Biochemist: The target is the DUF5666 domain-containing protein from Terriglobia, and the binder is a minibinder.
Target sequence: MRNKIVFALLVLGAAASVWAHHSTTAVFDVAKRVAVTGTLTKVDWVNPHIVVLVDAQGNHGNVDAWRFESNPPSWFRRVSVGRQDFAKAIGQTVVVEANPAKDGTLYGYLVRIKYQDGTSLEIVPEQSGKRETAAK
Starting binder sequence: SEEEREELLERLEEEYEYYEEKYLDAKDNYEYARDQLNGGEYIRETPAERERYLARNPELKRKYERMYYKERYLYYYYRARAEEVLAAYLRAQ

The predicted pose of the binder on its target:
Amino acid sequence: MRNKIVFALLVLGAAASVWAHHSTTAVFDVAKRVAVTGTLTKVDWVNPHIVVLVDAQGNHGNVDAWRFESNPPSWFRRVSVGRQDFAKAIGQTVVVEANPAKDGTLYGYLVRIKYQDGTSLEIVPEQSGKRETAAK
Amino acid sequence: SEEEREELLERLEEEYEYYEEKYLDAKDNYEYARDQLNGGEYIRETPAERERYLARNPELKRKYERMYYKERYLYYYYRARAEEVLAAYLRAQ
């Protein structure tokens, strides 16, 4: 009984993931990856999705102010990732890998963030979707 | 019956998880609003710096104050609902 309810919630969560994935493919080019090195300036840990702000060295001494969208706080709670796992690096240099926005703006969908200590958070793993169907 | 009790417990577990997610989401939101009002490690501004910025932006200040109080109310509301469900679960065991 409990597995059937969890499976139904996972299917609904998969539908939410499909909507998030649908929104992602509408805005972001999921076939492309960019890597941005810069200073983590802000973490907006709020619903409906978090946003990570990174200032990177741009052309001619300019600062490229990047925004990286990601999942809601509740998604991160389910994988035991909290606000502090991002906020610990505020003011530090990070490397962000992201799917860039199709419109060419300094906007991306967060794939991975690498910290100065060599650790990283992987948000969009290479292939993870099929595990949703194995709930038993 | 035993089956009816097990079905009730499963329903209560689902209801608890629903209210728990709601109050945790509310907590994330009011803590965000608090940081916007007071500054701190997540904003890289001292309280004094943030206060001066908000004094020049009174509509933004009111927005975060409204958000803070609304989300804090929702936190306690959903937390109370979750506690009621937990109590019902424990009685049904």
Everything said here about structures and outcomes is what a structure prediction model expects, not a measurement, and real binding may differ. The first round takes Gln36, on the binder's first helix, to Glu. What does Gln36 do beforehand, and how does the substitution fare?

Structural biologist: Gln36 only grazes the target's Lys42, which sits on a strand. With Glu there, the design is more likely to bind, by the model, so it becomes the incumbent. Glu36 forms a salt bridge with Lys42, although it also lies near the target's Asp44, which carries the same negative charge. Nearby, the backbones of the binder's Tyr42 and Arg44 gain hydrogen bonds to the backbones of target Val43 and Thr41. The likely reason is that a negative side chain suits Lys42 better than a neutral one.

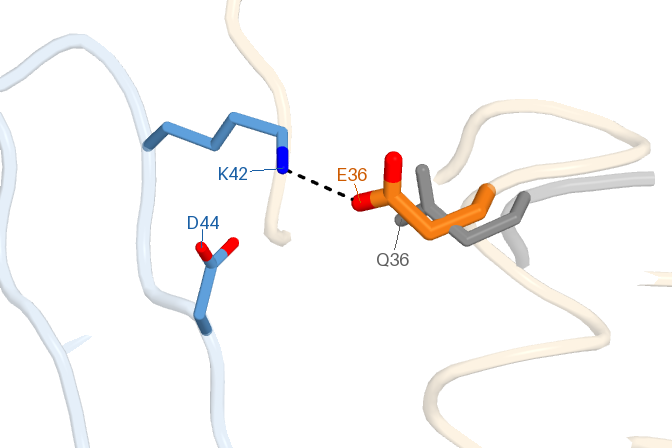
Close-up of Gln36 to Glu, with the old side chain gray, the new one orange and the target's Lys42 and Asp44 blue. In every panel, a dashed line is a polar contact in that particular model; the discussion ignores those that don't recur across predictions.

Biochemist: The next round stays at that position and takes Glu36 to Arg. The residue being replaced holds the salt bridge to Lys42 and sits close to Asp44. What does the model make of Arg?

Structural biologist: It rates the variant far less likely to bind, and the incumbent keeps Glu36. The model no longer settles on a trustworthy arrangement of the two chains, so there are no new contacts to read. A plausible reason is charge: Arg is positive, as Lys42 is, so an attraction would become a repulsion.

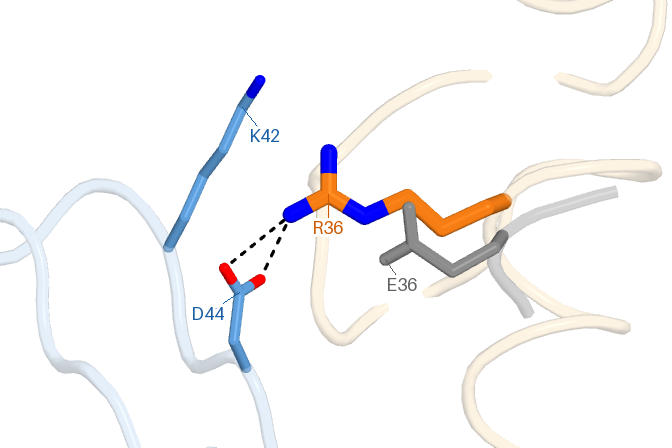
Close-up of Glu36 to Arg, with the target's Lys42 and Asp44.

Biochemist: Now Glu21, earlier on the same helix, goes to Asp. That keeps the charge and shortens the side chain. What does Glu21 touch?

Structural biologist: It rests against Ser74, on a target helix. The shorter acid leaves the design about as likely to bind, by the model, and the incumbent stands. The predicted pose shifts somewhat, and Asp21 makes only slight contact with the target's Arg77. Reach is probably what changes the contact, yet the prediction hardly depends on it.

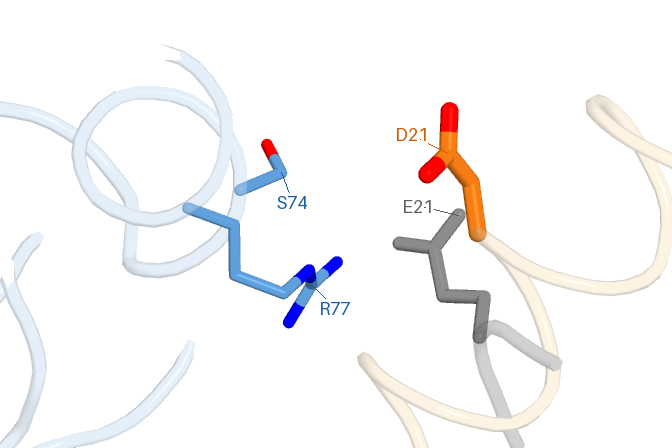
Close-up of Glu21 to Asp, with the target's Ser74 and Arg77.

Biochemist: Back to position 36, where Glu36 goes to Lys. Again the salt bridge to Lys42 is what is at stake, with Asp44 close by.

Structural biologist: By the model, the Lys36 variant is far less likely to bind than the incumbent, which is unchanged. As with Arg, no dependable pose comes out. Two lysines facing each other would be expected to repel, and the nearby Asp44 evidently does not make up for it.

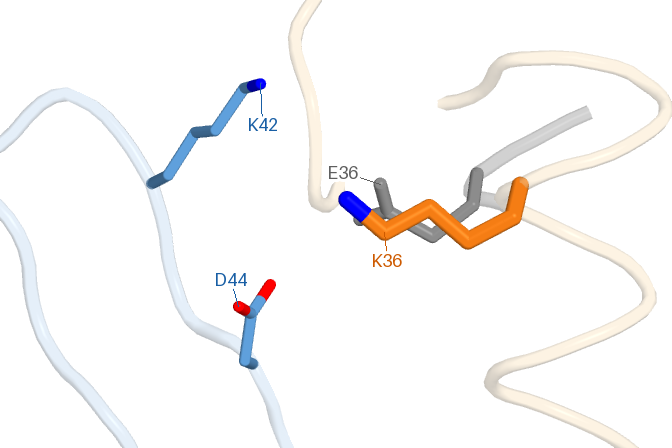
Close-up of Glu36 to Lys, with the target's Lys42 and Asp44.

Biochemist: Glu31 is also on the first helix, and it forms a salt bridge with Arg83 on a target helix. This round's substitution is Glu31 to Ser, which is small, polar and uncharged.

Structural biologist: The change makes little difference: the design is about as likely to bind, by the model, and Glu31 stays in the incumbent. Ser31 has only a faint contact with Arg83. The salt bridge is gone because Ser has no charge to offer, so this pairing seems to add little to the prediction.

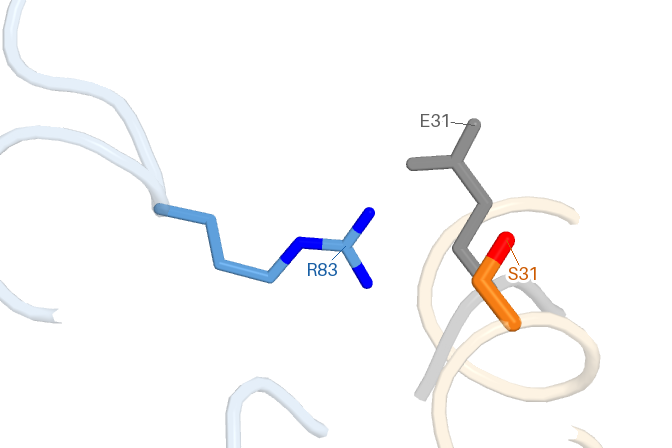
Close-up of Glu31 to Ser, with the target's Arg83.

Biochemist: Arg34 sits near that same Arg83, positive beside positive. Here it goes to Met, which removes the charge.

Structural biologist: The prediction is much the same, with the variant about as likely to bind, by the model, as the incumbent, which keeps Arg34. Met34 makes no lasting contact with the target. Removing a like charge might be expected to help, but Met brings no new interaction, and the original clash of charges may have been mild.

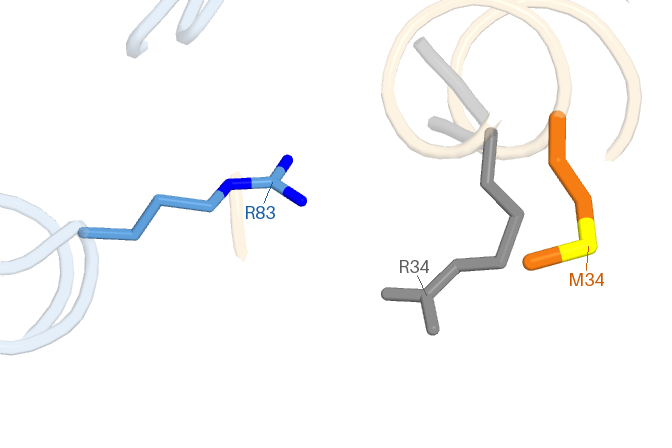
Close-up of Arg34 to Met, with the target's Arg83.

Biochemist: Asn29 faces a target loop. Its side chain hydrogen-bonds to both the backbone and the side chain of Asn47, and it lies against that residue too. The substitution is Asn29 to Leu.

Structural biologist: With Leu, the design is far less likely to bind, by the model, and Asn29 remains. The predicted complex loses its definition, so no replacement contacts can be described. Leu is similar in size to Asn but cannot form hydrogen bonds through its side chain, which probably leaves the polar Asn47 unsatisfied.

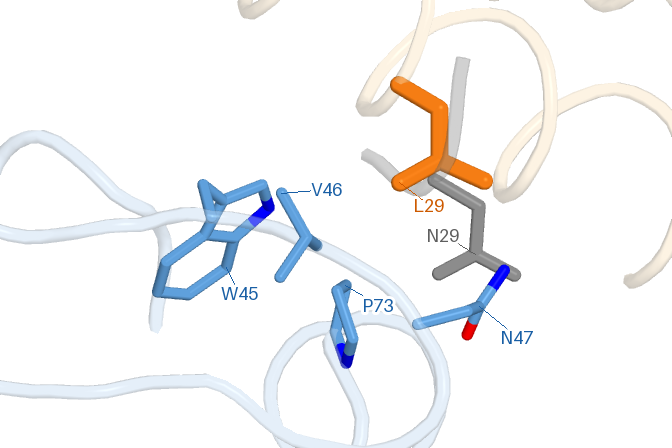
Close-up of Asn29 to Leu, with the target's Trp45, Val46, Asn47 and Pro73.

Biochemist: Position 36 again, with Glu36 to Asp. The negative charge that pairs with Lys42 is kept, on a side chain one carbon shorter.

Structural biologist: Even so, the Asp36 variant is far less likely to bind, by the model, and the incumbent holds on to Glu36. There is no reliable pose to inspect. If charge were all that mattered, Asp should serve, so the length of Glu probably matters as well.

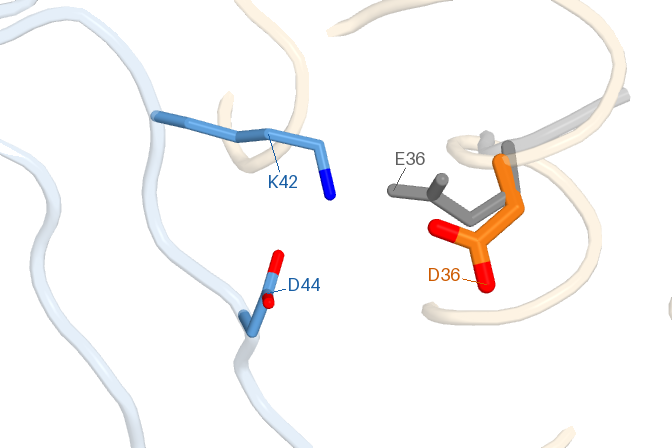
Close-up of Glu36 to Asp, the variant laid onto the earlier design's pose, with the target's Lys42 and Asp44.

Biochemist: Next, Glu36 to Tyr. This swaps the acid that meets Lys42 for a large aromatic ring with a hydroxyl group.

Structural biologist: The model sees this as far less likely to bind, and Glu36 stays. Once more the arrangement is too uncertain to yield contacts. Tyr has no negative charge to pair with Lys42, but that cannot be the whole story: the starting Gln36 had none either, and it still gave a readable interface. Bulk may add to the trouble.

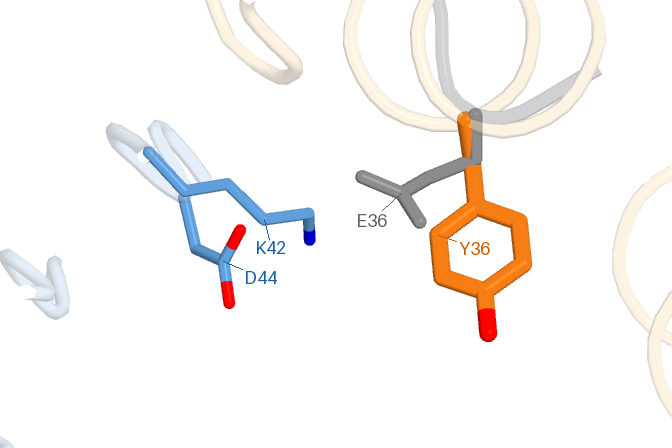
Close-up of Glu36 to Tyr, the variant laid onto the earlier design's pose, with the target's Lys42 and Asp44.

Biochemist: Tyr32, one turn back along the helix, lies against the target's Asp44 and Val46. This round changes Tyr32 to Ser.

Structural biologist: Ser32 is far less likely to bind, by the model, so the incumbent keeps its Tyr. Here the contacts can be read: Ser32 hydrogen-bonds to Asp44 and still touches Val46. A new hydrogen bond does not rescue the design, which suggests that the broad surface of the aromatic ring is what counts.

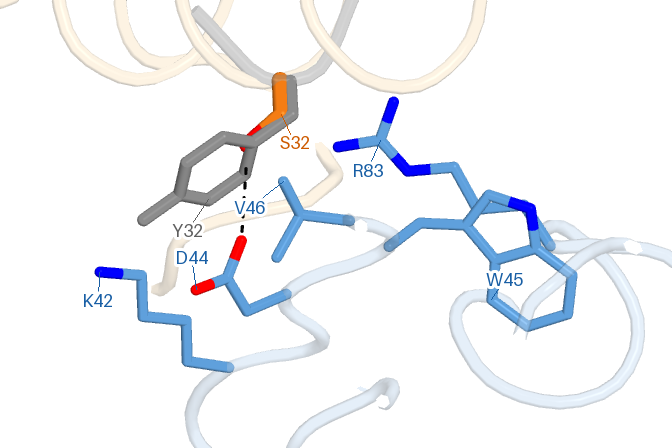
Close-up of Tyr32 to Ser, with the target's Lys42, Asp44, Trp45, Val46 and Arg83.

Biochemist: Glu36 to Leu comes next. The salt bridge partner of Lys42 gives way to a greasy, uncharged side chain.

Structural biologist: Leu36 is far less likely to bind, by the model, and the incumbent is unaltered. The model again finds no placement it can trust. Leu can neither pair with Lys42 nor form polar contacts beside Asp44, a poor match for two charged neighbors. Gln, also uncharged but polar, was better tolerated there.

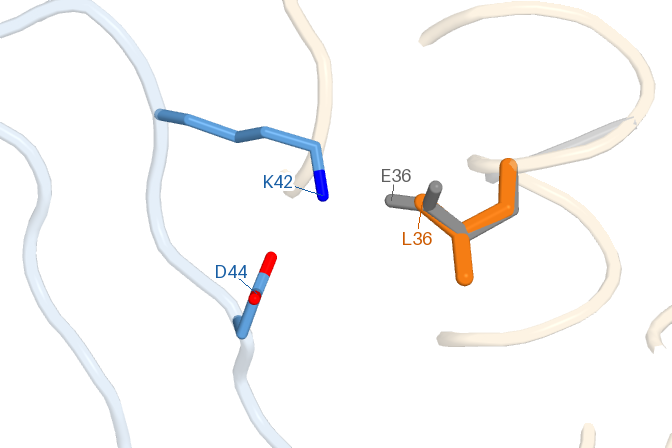
Close-up of Glu36 to Leu, the variant laid onto the earlier design's pose, with the target's Lys42 and Asp44.

Biochemist: Asn29 returns, this time going to Arg. The old side chain holds Asn47 through hydrogen bonds, and Arg can form hydrogen bonds too.

Structural biologist: That ability is not enough: the variant is far less likely to bind, by the model, and Asn29 is retained. The pose is lost, as it was with Leu. Arg is much longer than Asn and charged, so it probably does not fit where the compact Asn does.

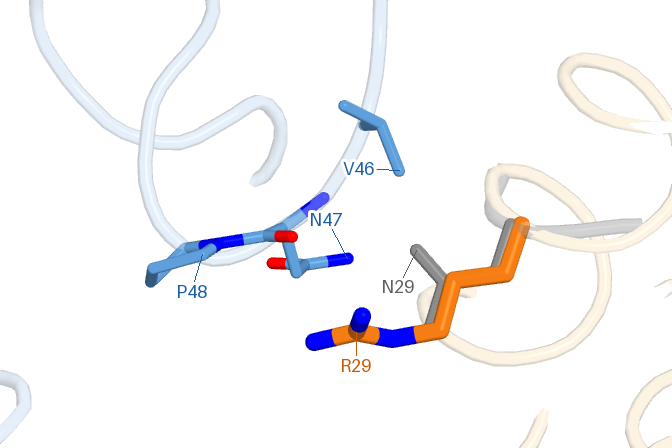
Close-up of Asn29 to Arg, the variant laid onto the earlier design's pose, with the target's Val46, Asn47 and Pro48.

Biochemist: Now the loop that follows the first helix. Glu41 there hydrogen-bonds to the target's Gln84, and the substitution is Glu41 to His.

Structural biologist: With His41, the design is far more likely to bind, by the model, and it becomes the new incumbent, carrying both Glu36 and His41. The pose shifts. His41 lies against Lys42, Tyr42 now rests on Thr41 and Lys42, and the backbone of Ile43 hydrogen-bonds to that of Thr41. In exchange, Asp35 loses its salt bridge with Arg83, Tyr42 loses its backbone hydrogen bond to Val43, and Arg34 is no longer close to Arg83. The loop seems to sit better along the target's strand, but the contacts do not show why His brings this about.

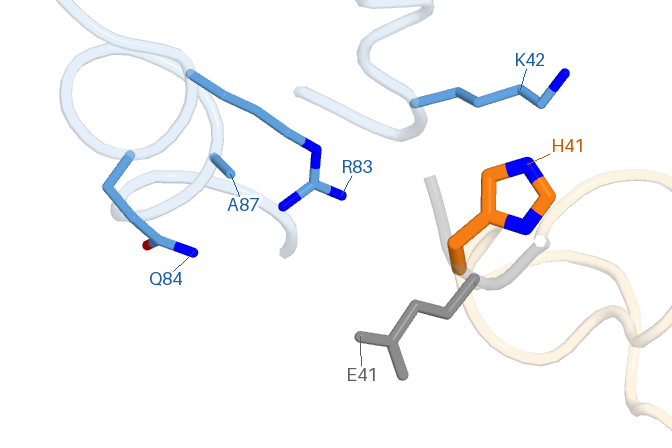
Close-up of Glu41 to His, with the target's Lys42, Arg83, Gln84 and Ala87.

Biochemist: Glu13, near the start of the first helix, makes only slight contact with the target's Met1 and Lys4. Here it goes to Phe.

Structural biologist: The outcome is level, with Phe13 about as likely to bind, by the model, as the incumbent, which keeps Glu13. Phe13 finds no steady partner on the target. The original contact was weak, so there was probably little to lose, and a large ring gains nothing without a surface to cover.

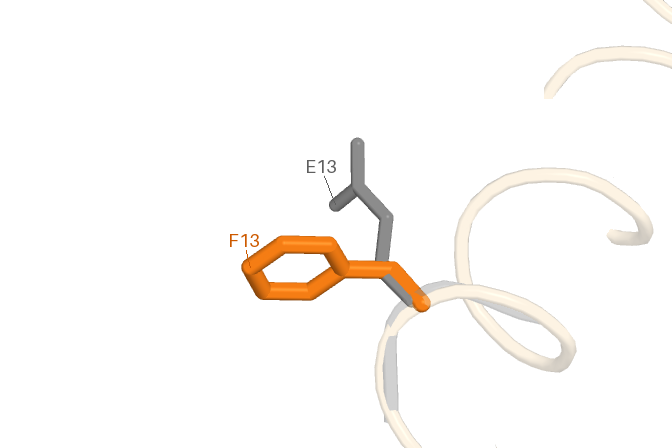
Close-up of Glu13 to Phe, the old binder laid onto the new pose, with no target residue close enough to be drawn.

Biochemist: Asp25 is busier. It forms a salt bridge with Arg77, lies against Asn47, and hydrogen-bonds to Asn47 through its backbone. It is changed to Ser.

Structural biologist: Despite all that, the variant is about as likely to bind, by the model, and Asp25 stays. Ser25 has only light contact with Asn47 and Arg77. Meanwhile Glu21 gives up its hydrogen bond to Ser74 and forms a salt bridge with Arg77. A neighboring acid taking over the positive charge may explain why so little changes.

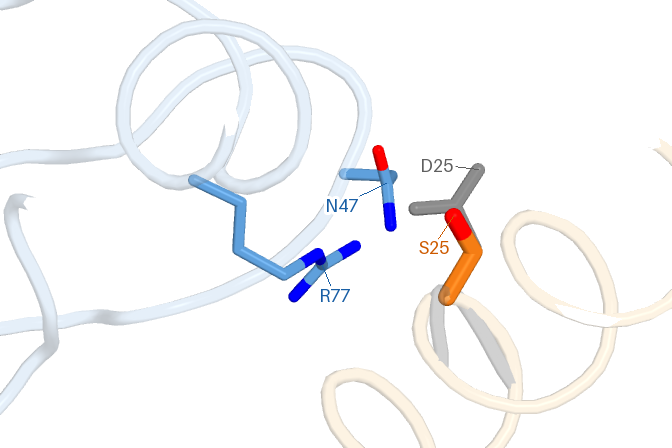
Close-up of Asp25 to Ser, the old binder laid onto the new pose, with the target's Asn47 and Arg77.

Biochemist: And Glu21 itself, going to Leu? In the incumbent it hydrogen-bonds to Ser74, lies against it, and forms a salt bridge with Arg78.

Structural biologist: Leu21 is about as likely to bind, by the model, so the incumbent is not replaced. The new side chain has only minor contact with Ser74 and Arg77. Leu cannot keep the polar interactions, yet their loss hardly registers, in line with the earlier change to Asp.

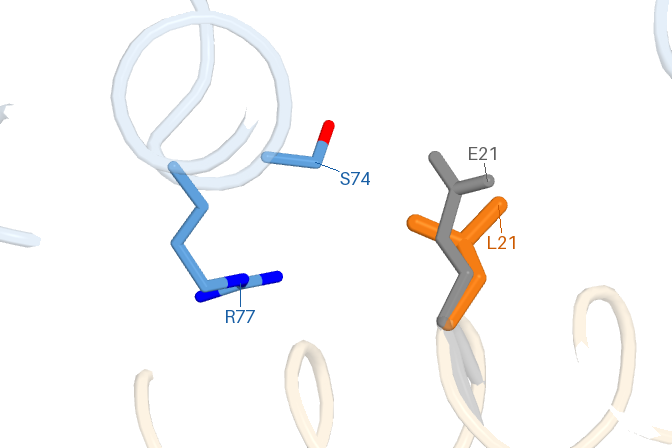
Close-up of Glu21 to Leu, the old binder laid onto the new pose, with the target's Ser74 and Arg77.

Biochemist: Which design stands at the end?

Structural biologist: The one carrying Gln36 to Glu and Glu41 to His. It is far more likely to bind than the starting design, by the model, and its predicted interface is confident.
Final binder sequence: SEEEREELLERLEEEYEYYEEKYLDAKDNYEYARDELNGGHYIRETPAERERYLARNPELKRKYERMYYKERYLYYYYRARAEEVLAAYLRAQ

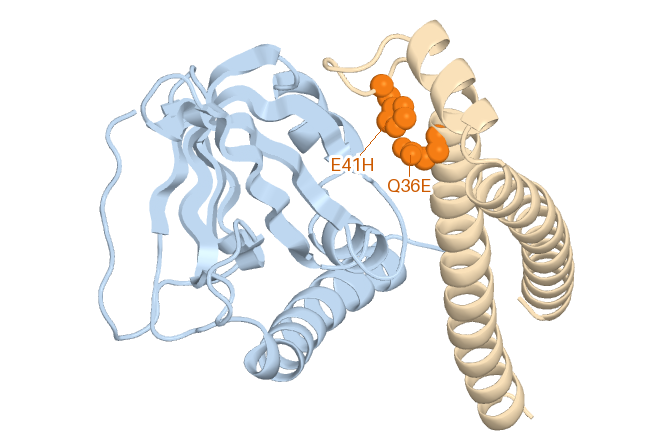
The whole final complex, with the target pale blue, the binder pale orange, and the side chains that differ from the start as orange spheres.

Biochemist: What, then, does this target want from a binder?

Structural biologist: The predictions favor a first helix with a few exacting positions. Position 36 wants Glu, long enough and negative, to meet Lys42. Gln is second best, while Asp, Arg, Lys, Tyr and Leu all do badly. Position 29 wants the compact, hydrogen-bonding Asn against Asn47, not greasy Leu or long, charged Arg. Position 32 wants the broad ring of Tyr over Asp44 and Val46, since small Ser falls far short.

In the loop, His at 41 is strongly favored over Glu. It comes with closer contact between the loop and target residues Thr41 and Lys42, though the cause stays open, and no other residue is tried there.

Biochemist: And where is there freedom?

Structural biologist: Positions 13, 21, 25, 31 and 34 each accept the changes tried with little predicted effect, even where a salt bridge to an arginine is lost. Those were single changes, so removing several acids together could still matter. Asp28, which also pairs with Arg77, is never varied, so its importance is unknown. What to avoid is a positive or greasy side chain facing Lys42, the loss of Asn29 or of the ring at 32, and the assumption that every visible contact carries equal weight.